# A nanobody on the strands of a YtkA-like domain

The binder covers a patch of β-strands and adjoining loops on a YtkA-like domain-containing protein from Staphylococcus, where acidic side chains mingle with hydrophobic ones. It is a 120-residue nanobody, numbered sequentially along the chain, as is the target.

Target sequence: MASIDYKRAYEYLESQLEDIMLETATLLDHNPATLRIDEILTHQEEEGVIDVIVCSSGEKMTYALYIYKKGESVATEKIMYQHQNVFHLTLEPGKYRIKAFVKQNQQQKVSDTAQIKVY

Starting nanobody: DVQLVESGGGLVQAGGSLRLSCAASGFTVSISHMYWGRQAPGKGREWVSGINPNTGKTAYASSVKGRFTISRDNAKNTLYLQMNNLKPEDTALYYCAKREYSRGRFRSYWGQGTQVTVSS

Predicted starting complex, target first:
């Protein structure tokens, strides 16, 4: 089986990030960043204690979350728009999907996580 | 300074009830992520119950669901845990906790705890 060359992979990723950063800086000088959700990070400190970070690009953004249990179409919890992109959740053990909303003026972007297991 | 002071613990017979209180200072309970945890002798910490500050939605560990109720009194800046139908396995040091995110880091604050002992 092929092994992963972590040094080469890291250097490649670092180079890609540098290119993105330089292009972004140029665009910000002349064009505002296009609203997008870049990543939804989750971290579980302990049972029932879940943190969600919505990583996005844009200006003066607000953030909202809907939380769904596995197999349910109705959100078990809806958190209205707030300025902070970090959400502290209290969730019982189970499988969930989180839908993140990011709003900038009249524009909105929506993205879902993959299945999240809460222990 | 953030301060959490638990009270209301004690000795109780199985089947009995207790109400724990967590008096908070240095921050506002109504907008904070608060939860109760416990630690039994010789065991690690166990999450018991939490409340989502944004929605008021509550959650419970399976071992206590249906018996314990978390609540808060925002005017008194106090978190509560009503414990009913207590069992010997509920014997533990109970503490309230606050979780926050500041300057790119997560931080948790805990009180010193209040002892609950359930005799059979």
């Amino acid at each position: 089986m092929a092994s992963i060359d972590y040094k080469r992979a890291y250097e490649y990723l670092e180079s890609q990030l540098e290119d993105i950063m330089l292009e972004t800086a140029t665009l910000l000088d002349h064009n505002p960043a296009t609203l997008r959700i870049d990543e939804i990070l989750t971290h579980q400190e302990e049972e029932g204690v879940i943190d969600v970070i919505v990583c996005s690009s844009g200006e003066k953004m607000t953030y909202a979350l809907y939380i769904y249990k596995k197999g349910e179409s109705v959100a078990t919890e809806k958190i209205m728009y707030q300025h902070q992109n970090v959400f502290h959740l209290t969730l019982e053990p189970g499988k969930y999907r989180i839908k993140a909303f990011v709003k900038q003026n009249q524009q909105q972007k929506v993205s879902d996580t993959a299945q999240i297991k809460v222990y | 300074d953030v301060q959490l002071v638990e009270s209301g613990g004690g000795l109780v017979q199985a089947g009995g009830s207790l109400r724990l209180s967590c008096a908070a200072s240095g921050f506002t309970v109504s907008i904070s992520h608060m939860y109760w945890g416990r630690q039994a002798p010789g065991k690690g910490r166990e999450w018991v119950s939490g409340i989502n500050p944004n929605t008021g939605k509550t959650a419970y560990a399976s071992s206590v669901k249906g018996r314990f109720t978390i609540s808060r009194d925002n005017a008194k800046n106090t978190l509560y845990l009503q414990m009913n139908n207590l069992k010997p396995e509920d014997t533990a040091l109970y503490y309230c906790a606050k979780r926050e995110y500041s300057r790119g880091r997560f931080r948790s604050y805990w009180g010193q705890g209040t002892q609950v002992t359930v005799s059979s």

Every structure and binding verdict here comes from computation rather than experiment. Each candidate makes one edit to the parent, the best design so far, and is compared with it.

## CDR3, CDR1 and the acidic patch

Does R99Q outperform the starting design at binding? No, it is predicted to underperform badly. In the parent, R99 of CDR3 forms salt bridges with the target's E45 and D51 and rests against V49 and H88. Glutamine is shorter and neutral, so it cannot make those bridges, which may be why the candidate has no reliable docking position.

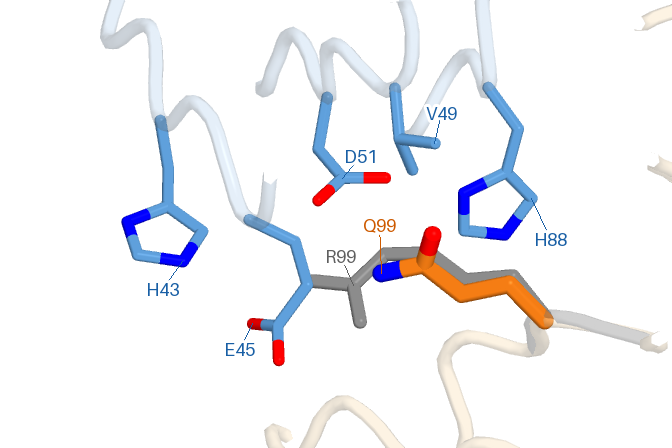
R99Q is overlaid on the parent's pose, with the old side chain gray, the new one orange and target residues, including E45 and D51, blue. These views use one predicted model apiece and draw its polar contacts as dashes; some don't hold up in repeat predictions, and the text doesn't count them.

What is the binding consequence of Y101L? Predicted binding is sharply reduced. The binder's Y101, also in CDR3, lies against the target's V86 and hydrogen-bonds to H88 through its backbone. Leucine could make that bond too, so the missing ring may matter, but the modelled complex is too uncertain to tell.

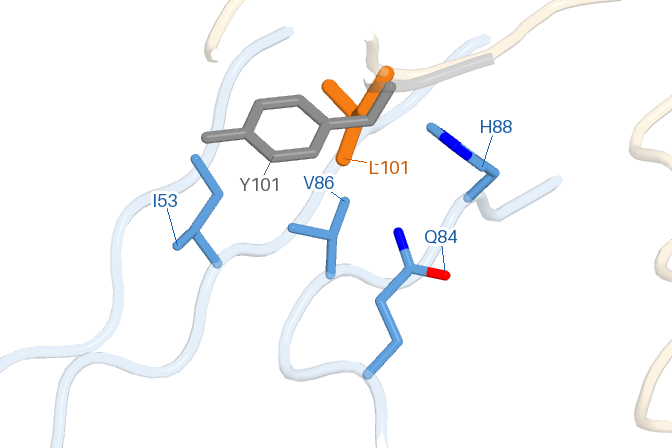
Y101L is laid onto the parent's pose near the target's I53, V86 and H88.

Is complex formation favored or disfavored by Y35N? It is strongly disfavored in the prediction. Y35 of CDR1 hydrogen-bonds to the target's E46 and touches both E46 and V49. Asparagine is polar but probably too short to do the same, and no clear binding mode emerges.

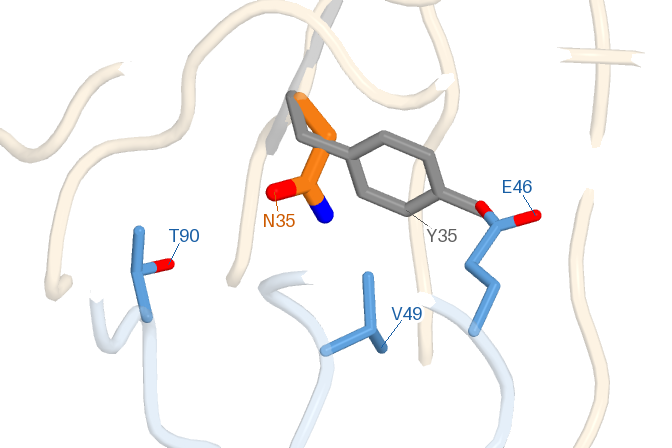
Y35N is overlaid on the parent's pose beside the target's E46, V49 and T90.

What does R99Y do to affinity? It lowers predicted affinity steeply and leaves the binder's placement unresolved. Tyrosine offers bulk but no positive charge for the target's E45 and D51, suggesting that filling the space is not enough.

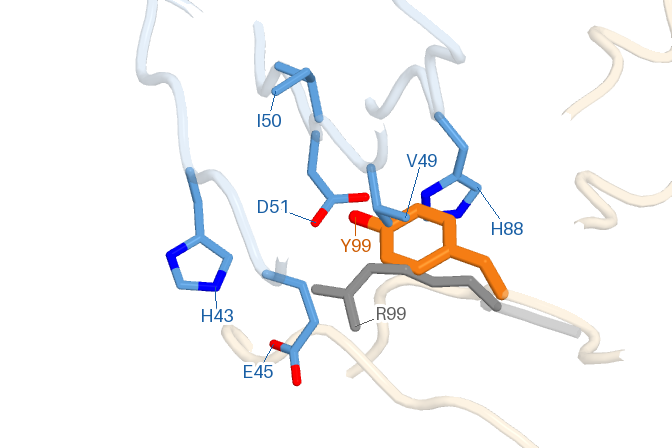
R99Y is set on the parent's pose among the target's E45, V49, D51 and H88.

Does F106R help or harm binding? It harms predicted binding. F106 of CDR3 covers the target's D51, I53, V86 and H88. Arginine might pair with D51, but it probably suits the hydrophobic I53 and V86 less well than a phenyl ring does. No dependable pose is available to confirm this.

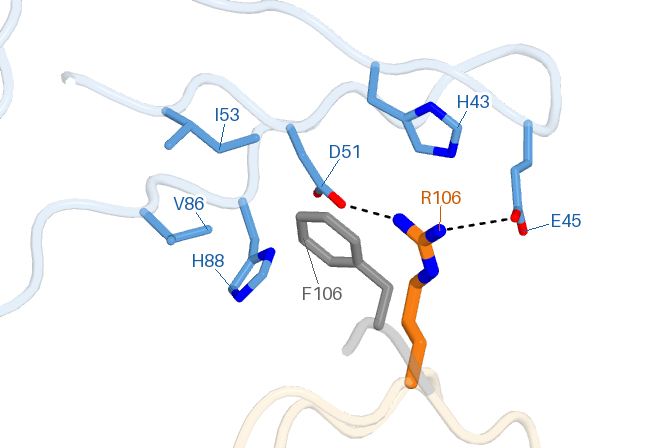
F106R is shown with the target's D51, I53, V86 and H88.

How does Y101V rate as an edit? It is most likely harmful to binding, by the computation, and the docking is uncertain. Short, branched valine may fail to replace the tyrosine's contact with the target's V86 in this parent.

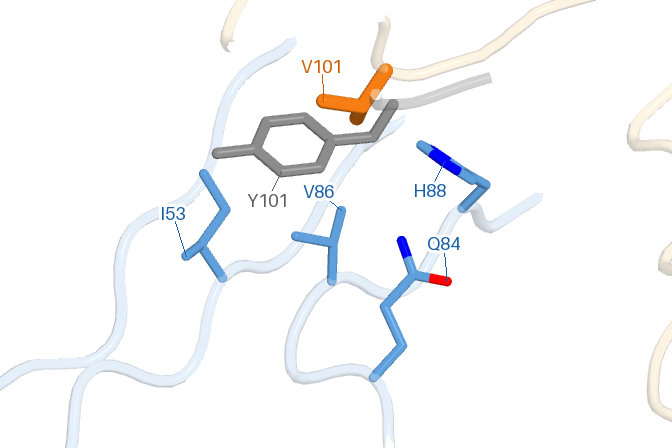
Y101V appears beside the target's I53, Q84, V86 and H88.

Does Y35P outperform the parent? No, it is predicted to bind less well, with no settled orientation. Proline lacks the ring and hydroxyl that meet the target's V49 and E46, and it may also distort the binder's backbone.

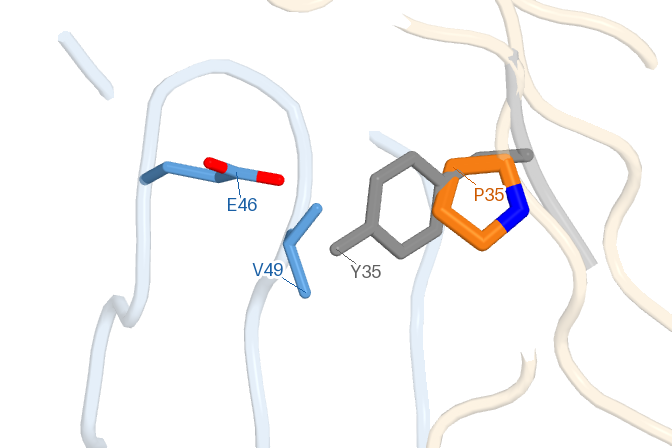
Y35P is laid onto the parent's pose near the target's E46 and V49.

What does Y35V mean for binding? Expected binding is reduced, again without a trustworthy pose. Valine is hydrophobic, but its side chain cannot hydrogen-bond to the target's E46. All three replacements lack tyrosine's reach, a plausible common cause.

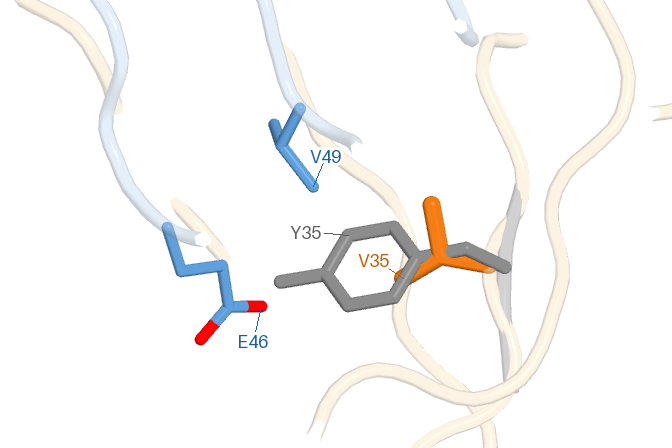
Y35V is overlaid on the parent's pose with the target's E46 and V49.

Does R99K favor or disfavor the complex? It heavily disfavors the modelled complex, whose geometry becomes doubtful. Lysine keeps the positive charge, so charge alone seems insufficient. Taken with glutamine and tyrosine, this suggests that spanning the target's E45 and D51 takes arginine's broad, charged guanidinium group.

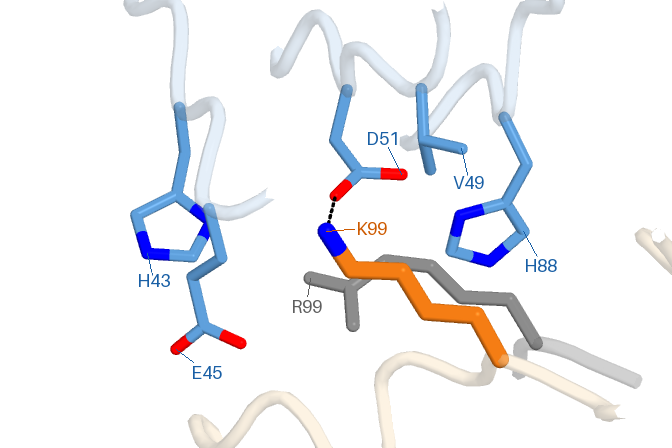
R99K is shown among the target's E45, V49, D51 and H88.

## CDR2 and the strand carrying E77 and I79

What happens to affinity with N52V? Computed affinity falls a long way. N52 of CDR2 sits against the target's E77 and hydrogen-bonds to it. Valine would put a nonpolar group beside that carboxylate, perhaps explaining why the candidate cannot be placed with confidence.

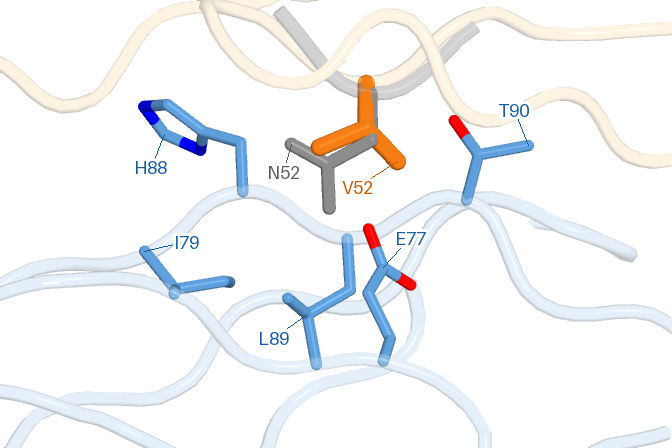
N52V is set on the parent's pose near the target's E77, I79 and L89.

Is N54Q a help or a hindrance? It helps predicted binding. N54 of CDR2 leans on the target's I79, whereas the longer glutamine only grazes I79, M80 and Q82. The binder's framework residue W47 also loses contact with the target's T90. These changes do not readily explain the gain, but N54Q is carried forward in the new parent.

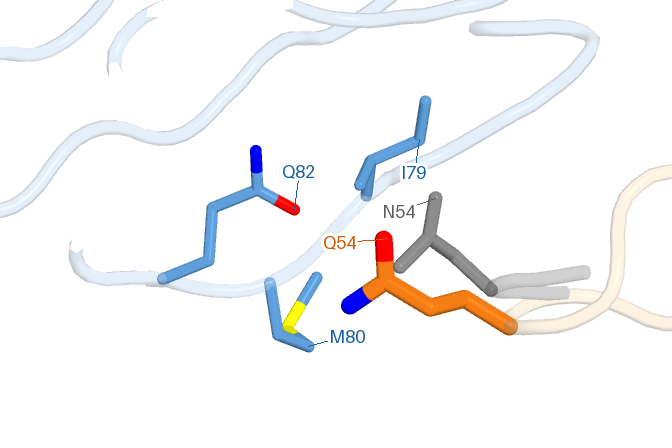
N54Q appears beside the target's I79, M80 and Q82.

## CDR3 over the strands

How should F106K be rated? It is most likely very harmful to modelled binding. Lysine gives up the ring's contacts with the target's D51, I53, V86 and H88 for a salt bridge with E45, and the whole binder shifts.

On the binder, Y35 stops packing against the target's E46 and V49, R99 stops packing against E45, and K65 comes close to the target's like-charged K69. R99 gains a bridge to E46 and Y101 a contact with H88, but these apparently cannot repay the losses. The parent keeps F106.

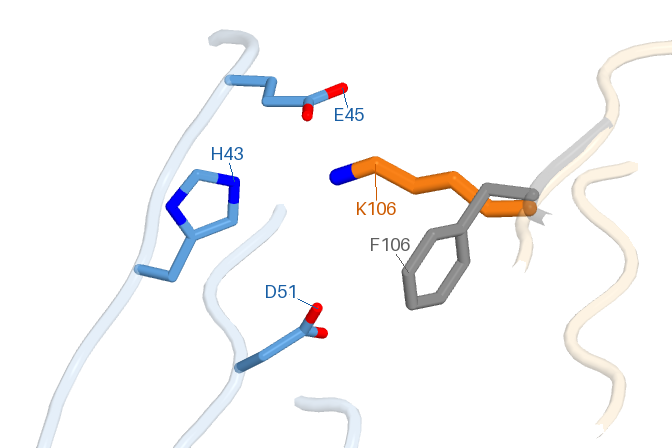
F106K is shown with the target's H43, E45 and D51, with the parent laid onto the new pose.

## CDR1 and the surroundings of the target's H88

Does V29F outperform the parent at binding? Yes, by a wide predicted margin. Neither valine nor phenylalanine at this CDR1 position keeps up any contact with the target. Elsewhere, the binder's Y101 picks up the target's I53 and F106 picks up H43, while Y35 loses its packing against E46 and Y101 its backbone bond to H88.

The larger ring might support the loops from within the nanobody, though the contacts do not establish this. V29F joins N54Q in the parent.

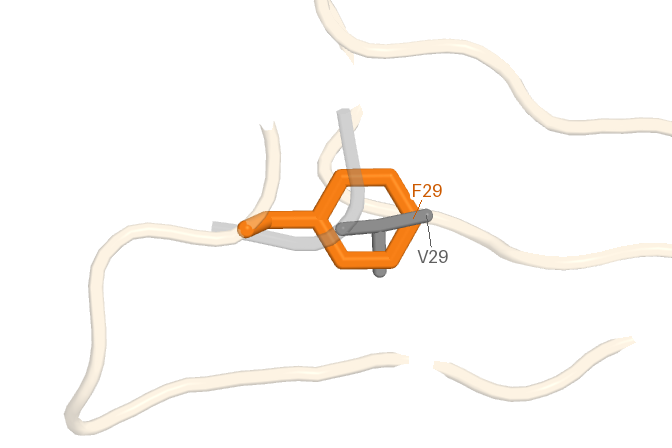
V29F is shown with no target residue close enough to draw.

What follows for binding from H33L? Predicted binding is enhanced. In this parent, H33 of CDR1 lies across the target's H88, L89 and T90 and hydrogen-bonds to the H88 backbone. Leucine drops the bond but keeps all three neighbors, suggesting that nonpolar fit matters more here.

The binder's Y35 regains its packing against E46, and N52 now touches L89 and bonds to the T90 backbone. In exchange, Q54 loses a hydrogen bond to the target's Q82, T55 loses contact with I79, and R99 stops packing against E45. H33L is kept.

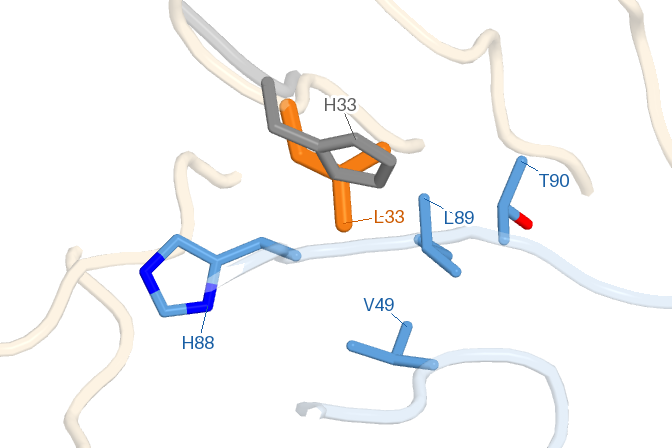
H33L appears with the target's V49, H88, L89 and T90.

Is complex formation favored or disfavored by Y101L in this parent? Neither, as the prediction is about the same. The backbone bond from binder position 101 to the target's H88, present again in the parent, survives. The contact with V86 goes, and the binder's T55 regains I79.

The same edit is very costly in the starting design, so the accumulated edits may make the interface less dependent on this ring. With no gain on offer, Y101 stays.

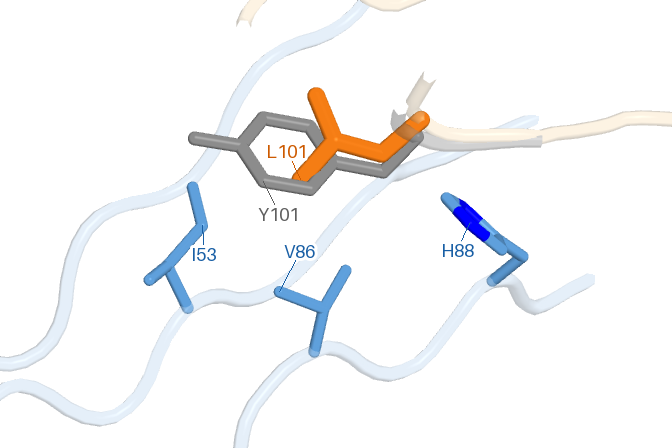
Y101L is shown beside the target's I53, V86 and H88.

What does P53S do to affinity? It greatly lowers expected affinity, and no convincing pose remains. P53 of CDR2 only brushes the target's H88, so direct contact hardly accounts for the drop. Proline's rigidity may hold the neighboring N52 and T55 in position to meet the target's E77.

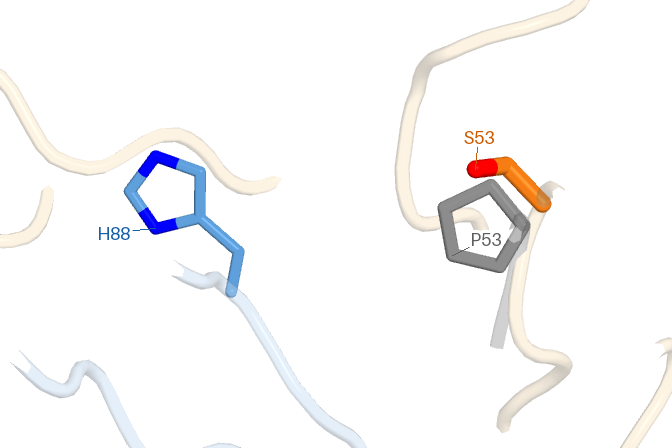
P53S is overlaid on the parent's pose near the target's H88.

## The whole interface

The best design is V29F+H33L+N54Q, which ranks far above the start and has a confidently predicted interface.

Its sequence: DVQLVESGGGLVQAGGSLRLSCAASGFTFSISLMYWGRQAPGKGREWVSGINPQTGKTAYASSVKGRFTISRDNAKNTLYLQMNNLKPEDTALYYCAKREYSRGRFRSYWGQGTQVTVSS

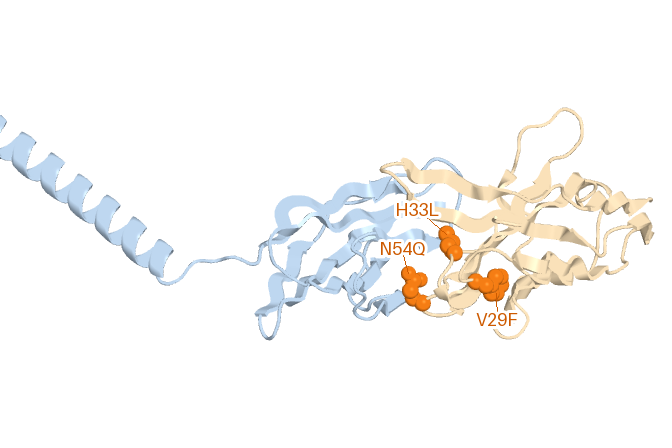
The whole complex shows the target in pale blue and the binder in pale orange, with the V29F+H33L+N54Q side chains as orange spheres.

The predictions favor a binder that gives this target's acidic residues well-matched partners: arginine at 99 for E45 and D51, tyrosine at 35 for E46, and asparagine at 52 for E77. The binder's T55 also bonds to E77, and its Y60 and K65 engage E92, though no edit tests these.

Over the strands around the target's H88, they favor hydrophobic side chains, with leucine at 33 and phenylalanine at 106. Tyrosine is the safer choice at 101, where leucine is tolerated only in the improved parent. Phenylalanine at 29, proline at 53 and glutamine at 54 are preferred despite limited or no direct contact.

The edits to avoid, on these predictions, are shortening Y35, putting valine at 52, trading P53 for serine, placing a positive charge at 106, and replacing R99, even with lysine.